Changing an antibody Fv against methylated-DNA--[protein]-cysteine S-methyltransferase

The target, from Actinomycetota, possibly one domain of the enzyme: MQRAVRSAPYPTEWGPGWVCWDPTGIVHIDLPGAVRPAADNHTIPPEVSALCASLEAYFAGIGELPAAPGLVARAGTTPWRAAVYRIVSAIVTGTTMTYTEVAAAAARPGAARAVGAAMAANPFAPVIPCHRVVGSDGSLRGYRGGVAMKQRLLAMEGSP

The starting Fv, with each chain numbered sequentially: VH: QVQLVESGGGLVKPGGSLRLSCAASGFTFGDHSMNWVRQAPGKGLEWVGRIRSKAFGYTTDHAAPVKGRFAISRDDSENTLYLQMNSLKTEDTAVYYCTTFDYTITDGRPTIIEVWGQGTMVTVSS VL: DIQMTQSPSSLSASVGDRVTITCRAGQSIFFKLNWYQQKPGKAPKLLIYAASRLQSGVPSRFSGSGSGTDFTLTISSLQREDFATYYCQQPGRLSSFGGGTKVEIK

Folding the sequences together gives this model.
Amino acid sequence: MQRAVRSAPYPTEWGPGWVCWDPTGIVHIDLPGAVRPAADNHTIPPEVSALCASLEAYFAGIGELPAAPGLVARAGTTPWRAAVYRIVSAIVTGTTMTYTEVAAAAARPGAARAVGAAMAANPFAPVIPCHRVVGSDGSLRGYRGGVAMKQRLLAMEGSP
Amino acid sequence: QVQLVESGGGLVKPGGSLRLSCAASGFTFGDHSMNWVRQAPGKGLEWVGRIRSKAFGYTTDHAAPVKGRFAISRDDSENTLYLQMNSLKTEDTAVYYCTTFDYTITDGRPTIIEVWGQGTMVTVSS
Amino acid sequence: DIQMTQSPSSLSASVGDRVTITCRAGQSIFFKLNWYQQKPGKAPKLLIYAASRLQSGVPSRFSGSGSGTDFTLTISSLQREDFATYYCQQPGRLSSFGGGTKVEIK
Repeated sequence: MQRAVRSAPYPTEWGPGWVCWDPTGIVHIDLPGAVRPAADNHTIPPEVSALCASLEAYFAGIGELPAAPGLVARAGTTPWRAAVYRIVSAIVTGTTMTYTEVAAAAARPGAARAVGAAMAANPFAPVIPCHRVVGSDGSLRGYRGGVAMKQRLLAMEGSP
Repeated sequence: QVQLVESGGGLVKPGGSLRLSCAASGFTFGDHSMNWVRQAPGKGLEWVGRIRSKAFGYTTDHAAPVKGRFAISRDDSENTLYLQMNSLKTEDTAVYYCTTFDYTITDGRPTIIEVWGQGTMVTVSS
Repeated sequence: DIQMTQSPSSLSASVGDRVTITCRAGQSIFFKLNWYQQKPGKAPKLLIYAASRLQSGVPSRFSGSGSGTDFTLTISSLQREDFATYYCQQPGRLSSFGGGTKVEIK
């Protein structure tokens, strides 16, 4: 039997985002602008409520998102993806790494496209900050929430 | 209630060193990033640096004019922020404030925590 | 570091006047900008955060607007207690303040 996924909104100036969970824990984060059925309820787990508050503060420009080792572990479906997400999670706010640099740090130099696939599969943006991974020419490539959102997050964080 | 109190200011010669302290009370100090901001007499505000909380690995950032000369540290068990100032120059003469701009969670929502101390005067002259 | 250019450096106004202060960032900071008020002999006090959000306890005559590189603080009807110096700040990783705007009674 498939468990019901529940969601709770976090408000932003660009509309709500969502934190989604099931009985096993948090399963993904929707960036602002996602369309989701009304599914809010009055029983929100404390960890979901805390994450929503952190995301609201982050999108308001008043807080940074701390590392989330538990979410990194949940996102890392293979040992290599887990390593990639750990490296990406260590990118300091206001700085970036290139796809090539992440691939080399994950012990697979030349695997920049595989890093891109891992960024696209990231269920916990922006907590796992894949928006901080950019092309070597400074291009943004893609982002789960769209390139405009990636530009927005980088500008909010004070990246060049 | 919520309070920051700086101490350790004084007169020091160029090339000297000084250590400032900032005692915090009335909030959970260990959860928040902390800043030093200075203001030379009759001048504007100048950000000096930041130290993040334990959740962010206590990382620091410093403004270019003080990088390599100043070091920010904290002791969460004593609710105290520090600024170690070395190789002091006359242009470091200022009132030094400790401050935070961060959020806390109230009723499931973020609210701003914004606190300034009253400052401590550092004078660097021969 | 992101340079913050604030103007004017000073202005004179009468009680009841609408006052506008501007702040320009050297690169886009999107909405991540704070405004502070500082009265003589006192520490600064936050008025506006995230460019346009009013801090708790701040009178509604204060408002902020702008995004990207150009930001404005407006006092819709200046009061006697509003004579102060105002600073913008980008609170990013390498934070910086504008040079300040001193508002004086005419």

Every structure and effect reported here was computed by a predictive model, not measured.

1. The first step combined heavy-chain Tyr103Trp + Pro110Leu with light-chain Phe30Glu. In CDR-H3, Tyr103 hydrogen-bonded to target Ser54 and lay against Ala57, Ile62 and Gly63, while Pro110 rested on the target helix at Ala53, Glu56 and Ala57. Phe30, in CDR-L1, touched target Trp14 and Arg152. With these changes, the binder was predicted to bind less tightly. Leu110 kept proline's partners, but Trp103 lost the hydrogen bond and Glu30 reached only target Met156. Either loss might have mattered, and the starting design remained the reference.

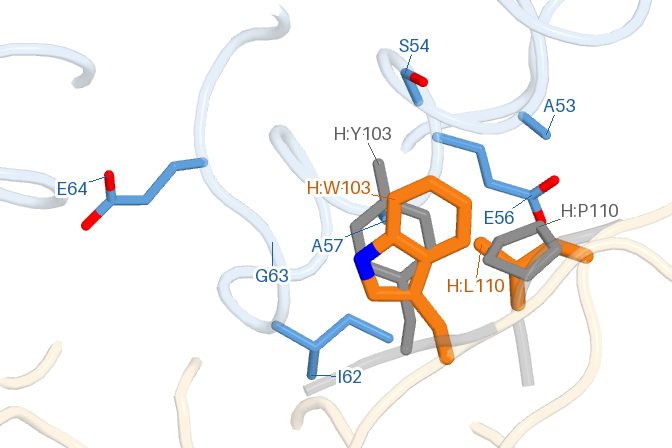
Heavy-chain Tyr103Trp + Pro110Leu near target Ala53, Ser54, Ala57 and Ile62, with old side chains gray, new ones orange and target residues blue. In every panel, a dashed line is a polar contact in that particular model; only those that persist from model to model count as bonds in the text.

2. Heavy-chain Pro110Trp placed a large ring system where proline met target Ala53, Glu56 and Ala57. The prediction for this variant was a gain in affinity. Tryptophan kept those contacts and also reached target Ile62, probably burying more nonpolar surface, although heavy-chain Tyr103 traded its bond to target Ser54 for one to the Glu64 backbone. This became the reference.

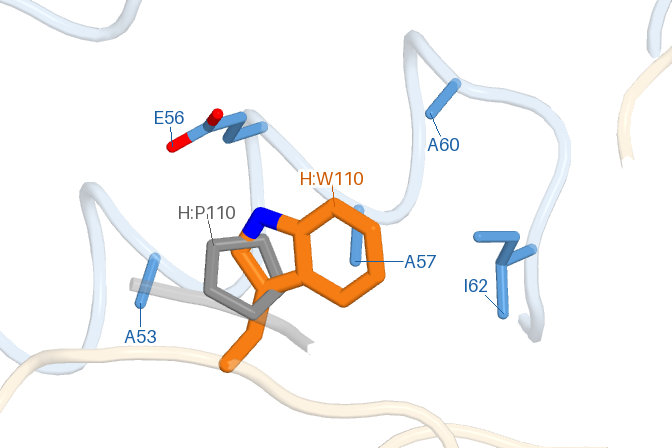
Heavy-chain Pro110Trp with target Ala53, Glu56, Ala57, Ala60 and Ile62.

3. Light-chain Phe31Tyr added a hydroxyl to a CDR-L1 ring that contacted target Trp14, Ala60, Gly61 and Met156. All told, the variant was predicted to bind about as strongly as the reference. Tyrosine hydrogen-bonded to the backbone of target Phe59 but left Gly61 and Met156, perhaps an even trade. The change was not kept.

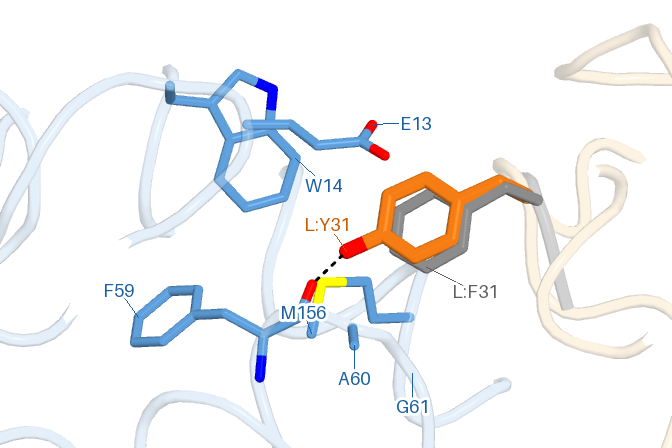
Light-chain Phe31Tyr among target Trp14, Phe59, Ala60, Gly61 and Met156.

4. Light-chain Phe30Lys put a flexible, charged chain in place of the ring against target Trp14 and Arg152. On this prediction, it made binding weaker. Lysine lost both partners and touched only target Ala155. A flat ring can lie against tryptophan and arginine, whereas lysine probably fitted poorly and brought like charges together. The reference stood.

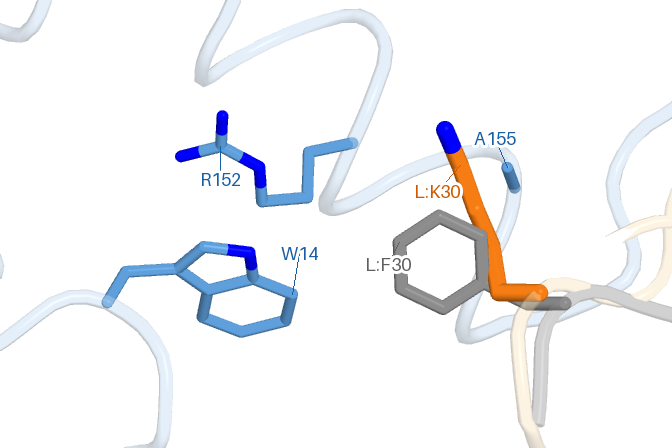
Light-chain Phe30Lys beside target Trp14, Arg152 and Ala155.

5. Light-chain Gly92Asn gave a side chain to a CDR-L3 position with no consistent target contact. The computed outcome was a gain in binding. Asparagine hydrogen-bonded to the backbone of target Met156 and nestled against Glu157 and Gly158. Backbone groups at the end of a helix often lack partners, which may explain why a small amide suited this spot. The variant became the reference.

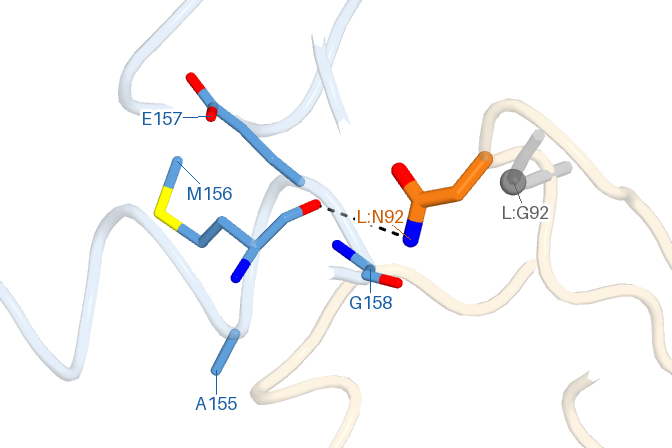
Light-chain Gly92Asn with target Ala155, Met156, Glu157 and Gly158.

6. This step made heavy-chain Arg52Ser + Phe101Met + Asp102Lys. Arg52, in CDR-H2, formed a salt bridge with target Glu64. In CDR-H3, Phe101 leaned on target Ile62, and Asp102 only grazed Ile62 and Gly63. With these changes, the binder was predicted to bind far less tightly. It could not be placed reliably on the target, so the lost bridge, lost ring and reversed charge could not be weighed separately. None was kept.

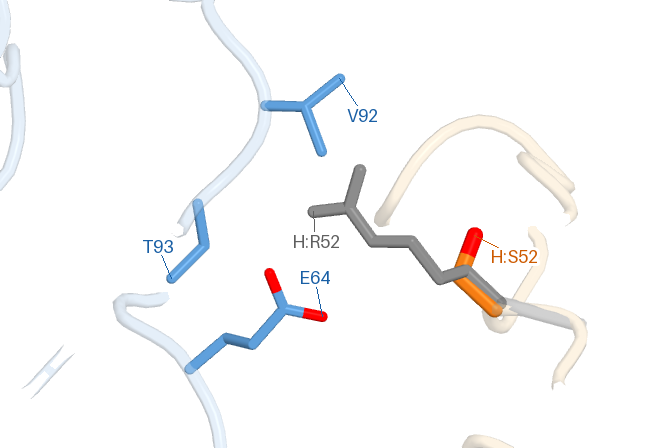
Heavy-chain Arg52Ser, laid onto the earlier design's pose, with target Glu64, Val92 and Thr93.

7. Heavy-chain Ile105Asp was joined with light-chain Ser28Arg + Tyr49Ile. Ile105, in CDR-H3, covered target Ala50, Ala53 and Ser54. Ser28, in CDR-L1, brushed target Ala155, and framework Tyr49 pressed against target Ile62. The variant showed a large predicted loss in affinity, with no dependable binding arrangement. A carboxylate against an alanine-rich helix was one plausible cause, but no change was isolated, and the reference stood.

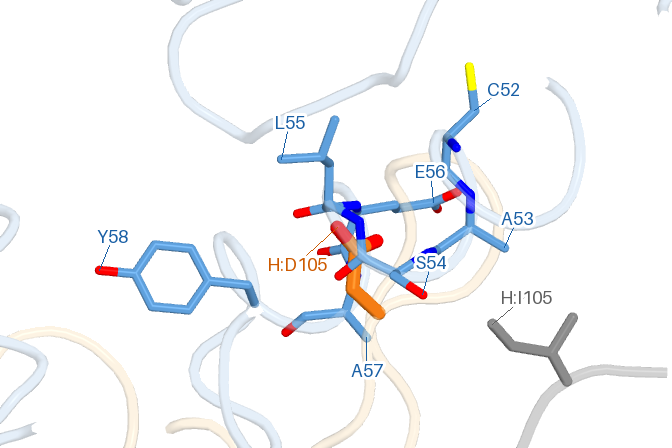
Heavy-chain Ile105Asp, laid onto the earlier design's pose, along target Cys52 to Tyr58.

8. Heavy-chain Tyr103Asp replaced a ring that spanned target Ser54, Ala57, Ile62 and Gly63 and hydrogen-bonded to the Glu64 backbone. Overall, the variant was expected to bind much more weakly, and its position on the target became uncertain. Aspartate was probably too short and polar to cover this largely nonpolar patch, and nearby target Glu56 and Glu64 may have repelled it. Tyr103 stayed.

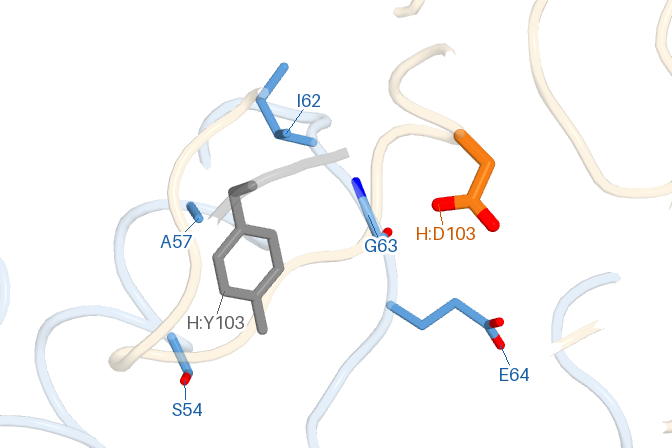
Heavy-chain Tyr103Asp, laid onto the earlier design's pose, with target Ser54, Ala57, Ile62, Gly63 and Glu64.

9. Light-chain Phe30Arg changed the ring that now touched target Trp14, Arg152 and Met156. By this prediction, it made binding far weaker. No trustworthy complex emerged, but as with lysine, losing the aromatic ring and placing a positive charge near target Arg152 were likely reasons. Phe30 was retained.

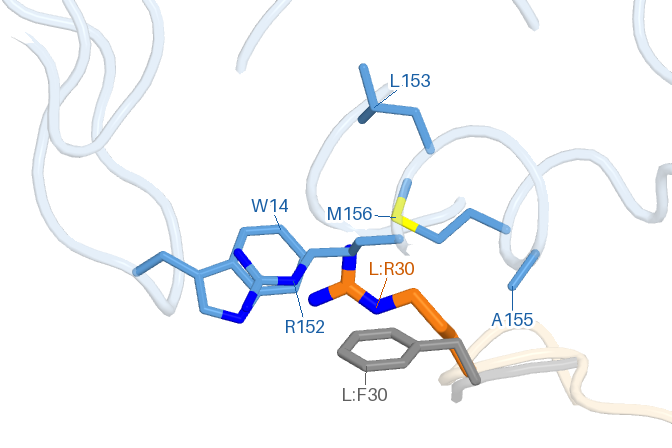
Light-chain Phe30Arg, laid onto the earlier design's pose, near target Trp14, Arg152 and Met156.

10. Heavy-chain Trp110Pro restored the original residue, alongside light-chain Phe31Met + Arg53His. Trp110 touched target Ala53, Glu56, Ala57, Ala60 and Ile62, with a hydrogen bond to Glu56. Phe31 met target Ala60 and Met156, and Arg53, in CDR-L2, formed a salt bridge with target Glu13. The modelled outcome was a gain in binding. Proline covered only Glu56 and Ala57, but heavy-chain Arg109 regained a salt bridge to Glu56. Flexible Met31 added target Gly61, and His53 hydrogen-bonded to Glu13. No single change could be credited, and all three entered the new reference.

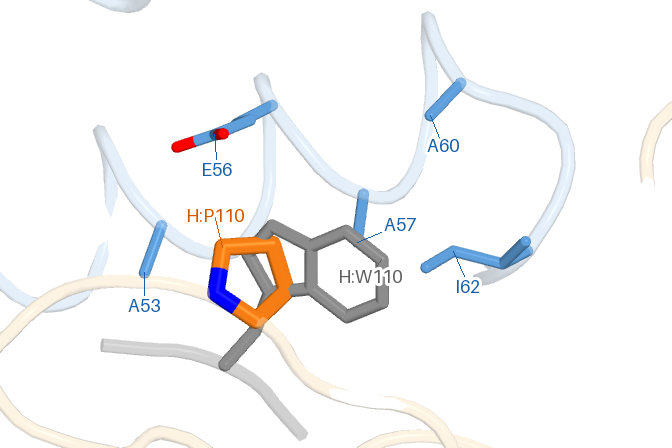
Heavy-chain Trp110Pro with target Ala53, Glu56, Ala57, Ala60 and Ile62.

11. Heavy-chain Glu114Asp was paired with light-chain Phe30Tyr + Asn92Gly. Glu114, in CDR-H3, had no lasting target contact. Phe30 touched target Trp14, Arg152, Ala155 and Met156, and Asn92 held the Met156 backbone. With these changes, the binder was predicted to bind less tightly. Asp114 still made no stable contact and Tyr30 kept all but Ala155, while Gly92 gave up all of asparagine's contacts. Given step 5, that reversion was the likeliest cause. The reference stood.

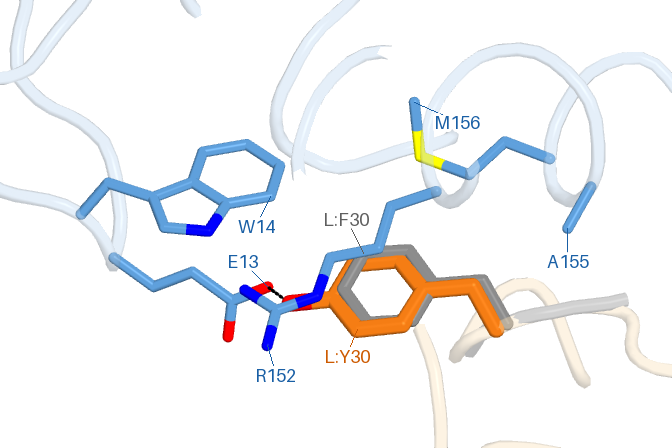
Light-chain Phe30Tyr with target Glu13, Trp14, Arg152, Ala155 and Met156.

12. This step combined heavy-chain Pro110Leu with light-chain Ile29Trp + Met31Asn. Pro110 sat on target Glu56 and Ala57. In CDR-L1, Ile29 skimmed target Ala155 and Met156, and Met31 lay against Ala60, Gly61 and Met156. The prediction was a large loss in affinity, without a reliable pose. Bulky tryptophan may have distorted the loop, or polar asparagine may have suited the nonpolar patch poorly. The changes were dropped.

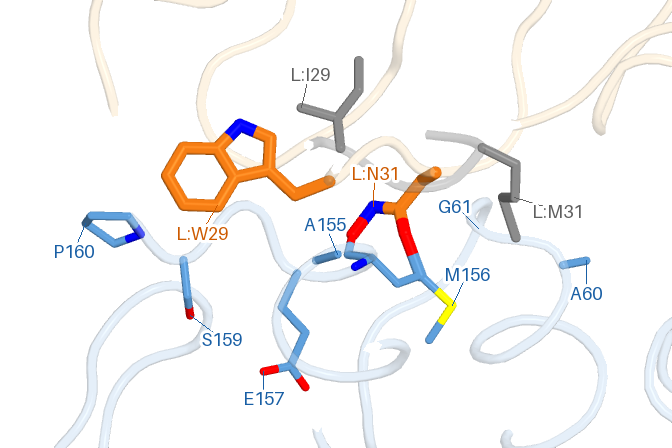
Light-chain Met31Asn + Ile29Trp near target Ala60, Gly61, Ala155 and Met156.

13. Heavy-chain Phe56Glu + Tyr103Glu + Ile105Leu came next. Phe56, in CDR-H2, rested on the target loop at Glu64, Leu65 and Pro66. Tyr103 covered target Ala57, Ile62 and Gly63, and Ile105 touched Ala53. All told, the variant was predicted to bind far more weakly, and it could not be docked with confidence. Replacing rings with acids beside an already acidic surface was a plausible cause, echoing step 8. The reference was unchanged.

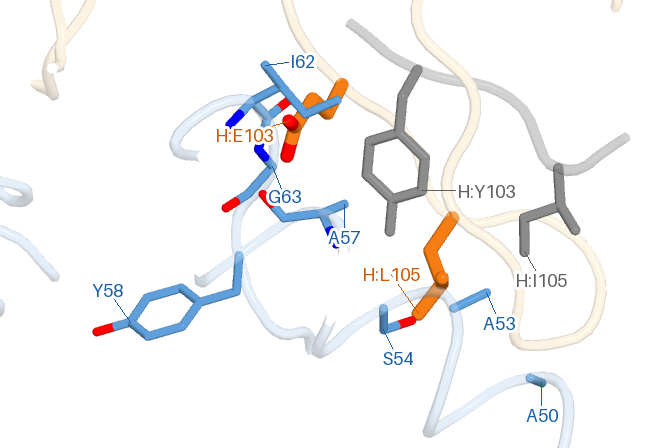
Heavy-chain Tyr103Glu + Ile105Leu, laid onto the earlier design's pose, near target Ala53, Ala57, Ile62 and Gly63.

14. Heavy-chain Pro110Leu + Ile112Met was combined with light-chain Asn92Gln. Pro110 met target Glu56 and Ala57, its CDR-H3 neighbor Ile112 touched target Ile62, and Asn92 bonded to the target Met156 backbone. On this prediction, the changes made binding far weaker and left the pose unresolved. Glutamine's extra length might have misplaced the amide, or the CDR-H3 changes might have altered that loop's shape. None was carried forward.

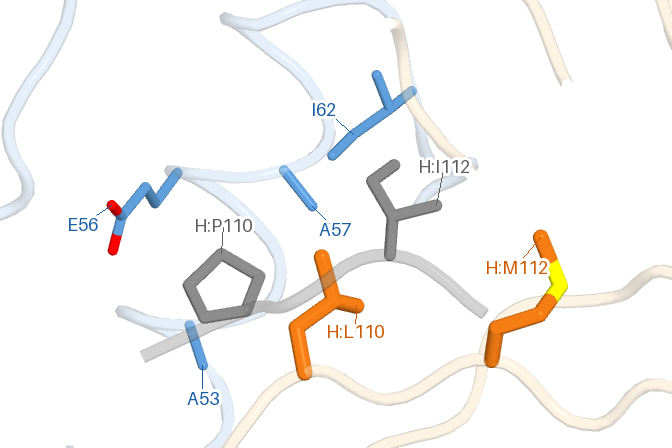
Heavy-chain Pro110Leu + Ile112Met with target Ala53, Glu56, Ala57 and Ile62.

15. Heavy-chain Arg52Ser, now alone, replaced the arginine that formed a salt bridge with target Glu64. The computed outcome was no real change in binding. Serine made no regular target contact, so the bridge seemed dispensable. This suggested that the loss in step 6 involved Phe101Met or Asp102Lys, though the reference had changed since then. Arg52 stayed.

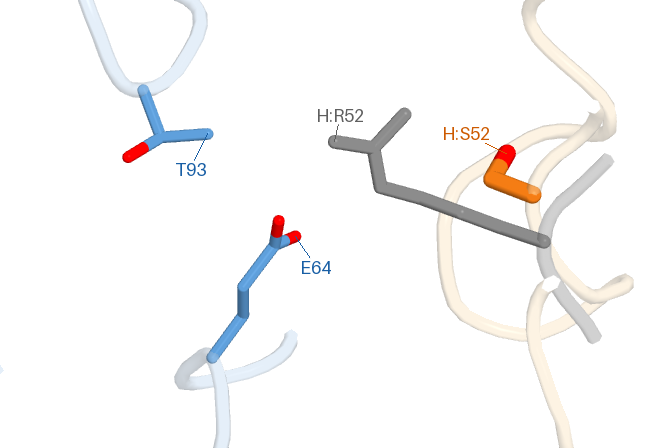
Heavy-chain Arg52Ser with target Glu64 and Thr93.

16. Heavy-chain Phe56Leu put a smaller nonpolar side chain where the ring lay on target Glu64, Leu65 and Pro66. With this change, the binder was expected to bind about as tightly. Leucine kept only Glu64, suggesting that contact with Leu65 and Pro66 contributed little. The reference stood.

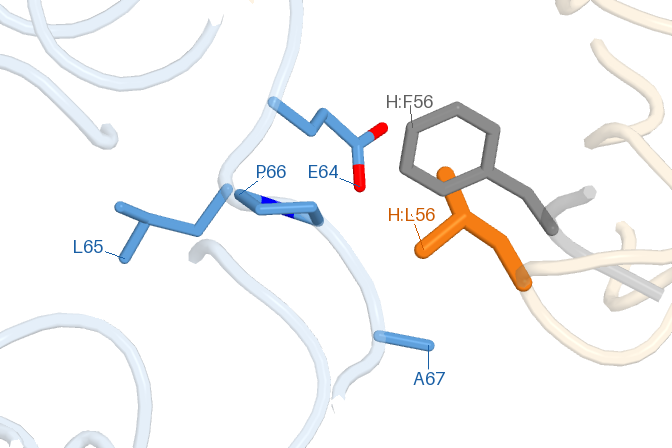
Heavy-chain Phe56Leu beside target Glu64, Leu65, Pro66 and Ala67.

17. Light-chain Phe30Tyr, on its own, added a hydroxyl to the ring against target Trp14, Arg152, Ala155 and Met156. The variant showed essentially no change in predicted affinity. Tyrosine preserved those contacts and hydrogen-bonded to target Glu13 and Trp14, while light-chain His53 lost its bond to Glu13. The ring appeared to be what mattered, which further implicated Asn92Gly in step 11. The change was not kept.

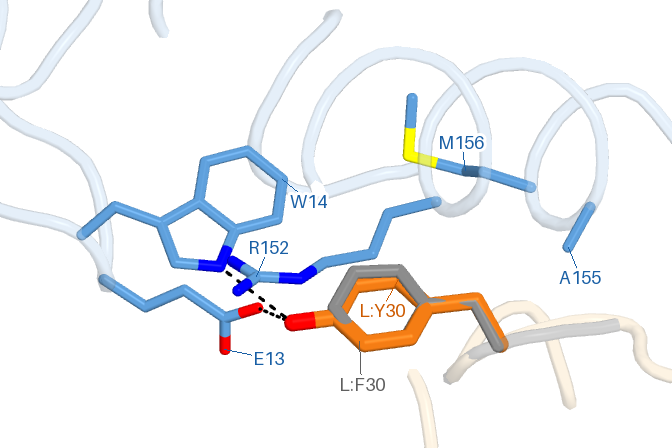
Light-chain Phe30Tyr among target Glu13, Trp14, Arg152, Ala155 and Met156.

The best design was the reference from step 10, which differed from the start only by light-chain Phe31Met + Arg53His + Gly92Asn. It had a confidently modelled interface and was predicted to bind far better than the starting Fv.

Its sequence: VH: QVQLVESGGGLVKPGGSLRLSCAASGFTFGDHSMNWVRQAPGKGLEWVGRIRSKAFGYTTDHAAPVKGRFAISRDDSENTLYLQMNSLKTEDTAVYYCTTFDYTITDGRPTIIEVWGQGTMVTVSS VL: DIQMTQSPSSLSASVGDRVTITCRAGQSIFMKLNWYQQKPGKAPKLLIYAASHLQSGVPSRFSGSGSGTDFTLTISSLQREDFATYYCQQPNRLSSFGGGTKVEIK

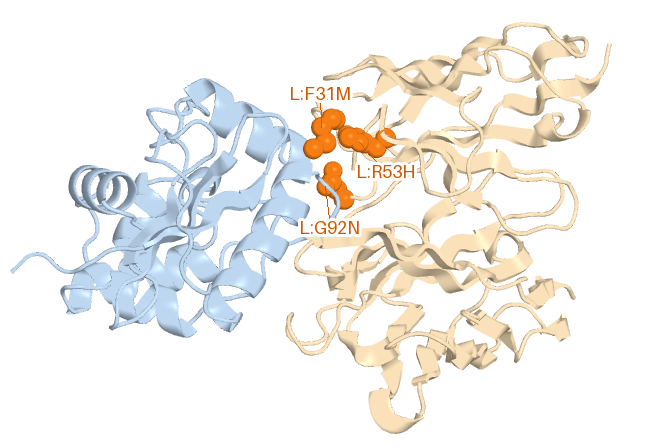
The whole final complex, with the target pale blue, the binder pale orange and side chains that differ from the start as orange spheres.

Against this target, the predictions favored nonpolar cover around target Ala57 and Ile62, supplied by heavy-chain Tyr103 together with Phe101, Ile112 and light-chain Tyr49. They also favored phenylalanine or tyrosine at light-chain 30, against target Trp14 and Arg152, and asparagine at light-chain 92, bonding to the target Met156 backbone. Light-chain Met31 and His53 were supported only as part of a set that included heavy-chain Pro110, a position where tryptophan had helped earlier. The salt bridge from heavy-chain Arg52 and the ring of heavy-chain Phe56 each seemed expendable. The predictions argued against acids at heavy-chain 103 and charges at light-chain 30, and, less certainly, against leucine at heavy-chain 110, which appeared only in combinations that fared worse.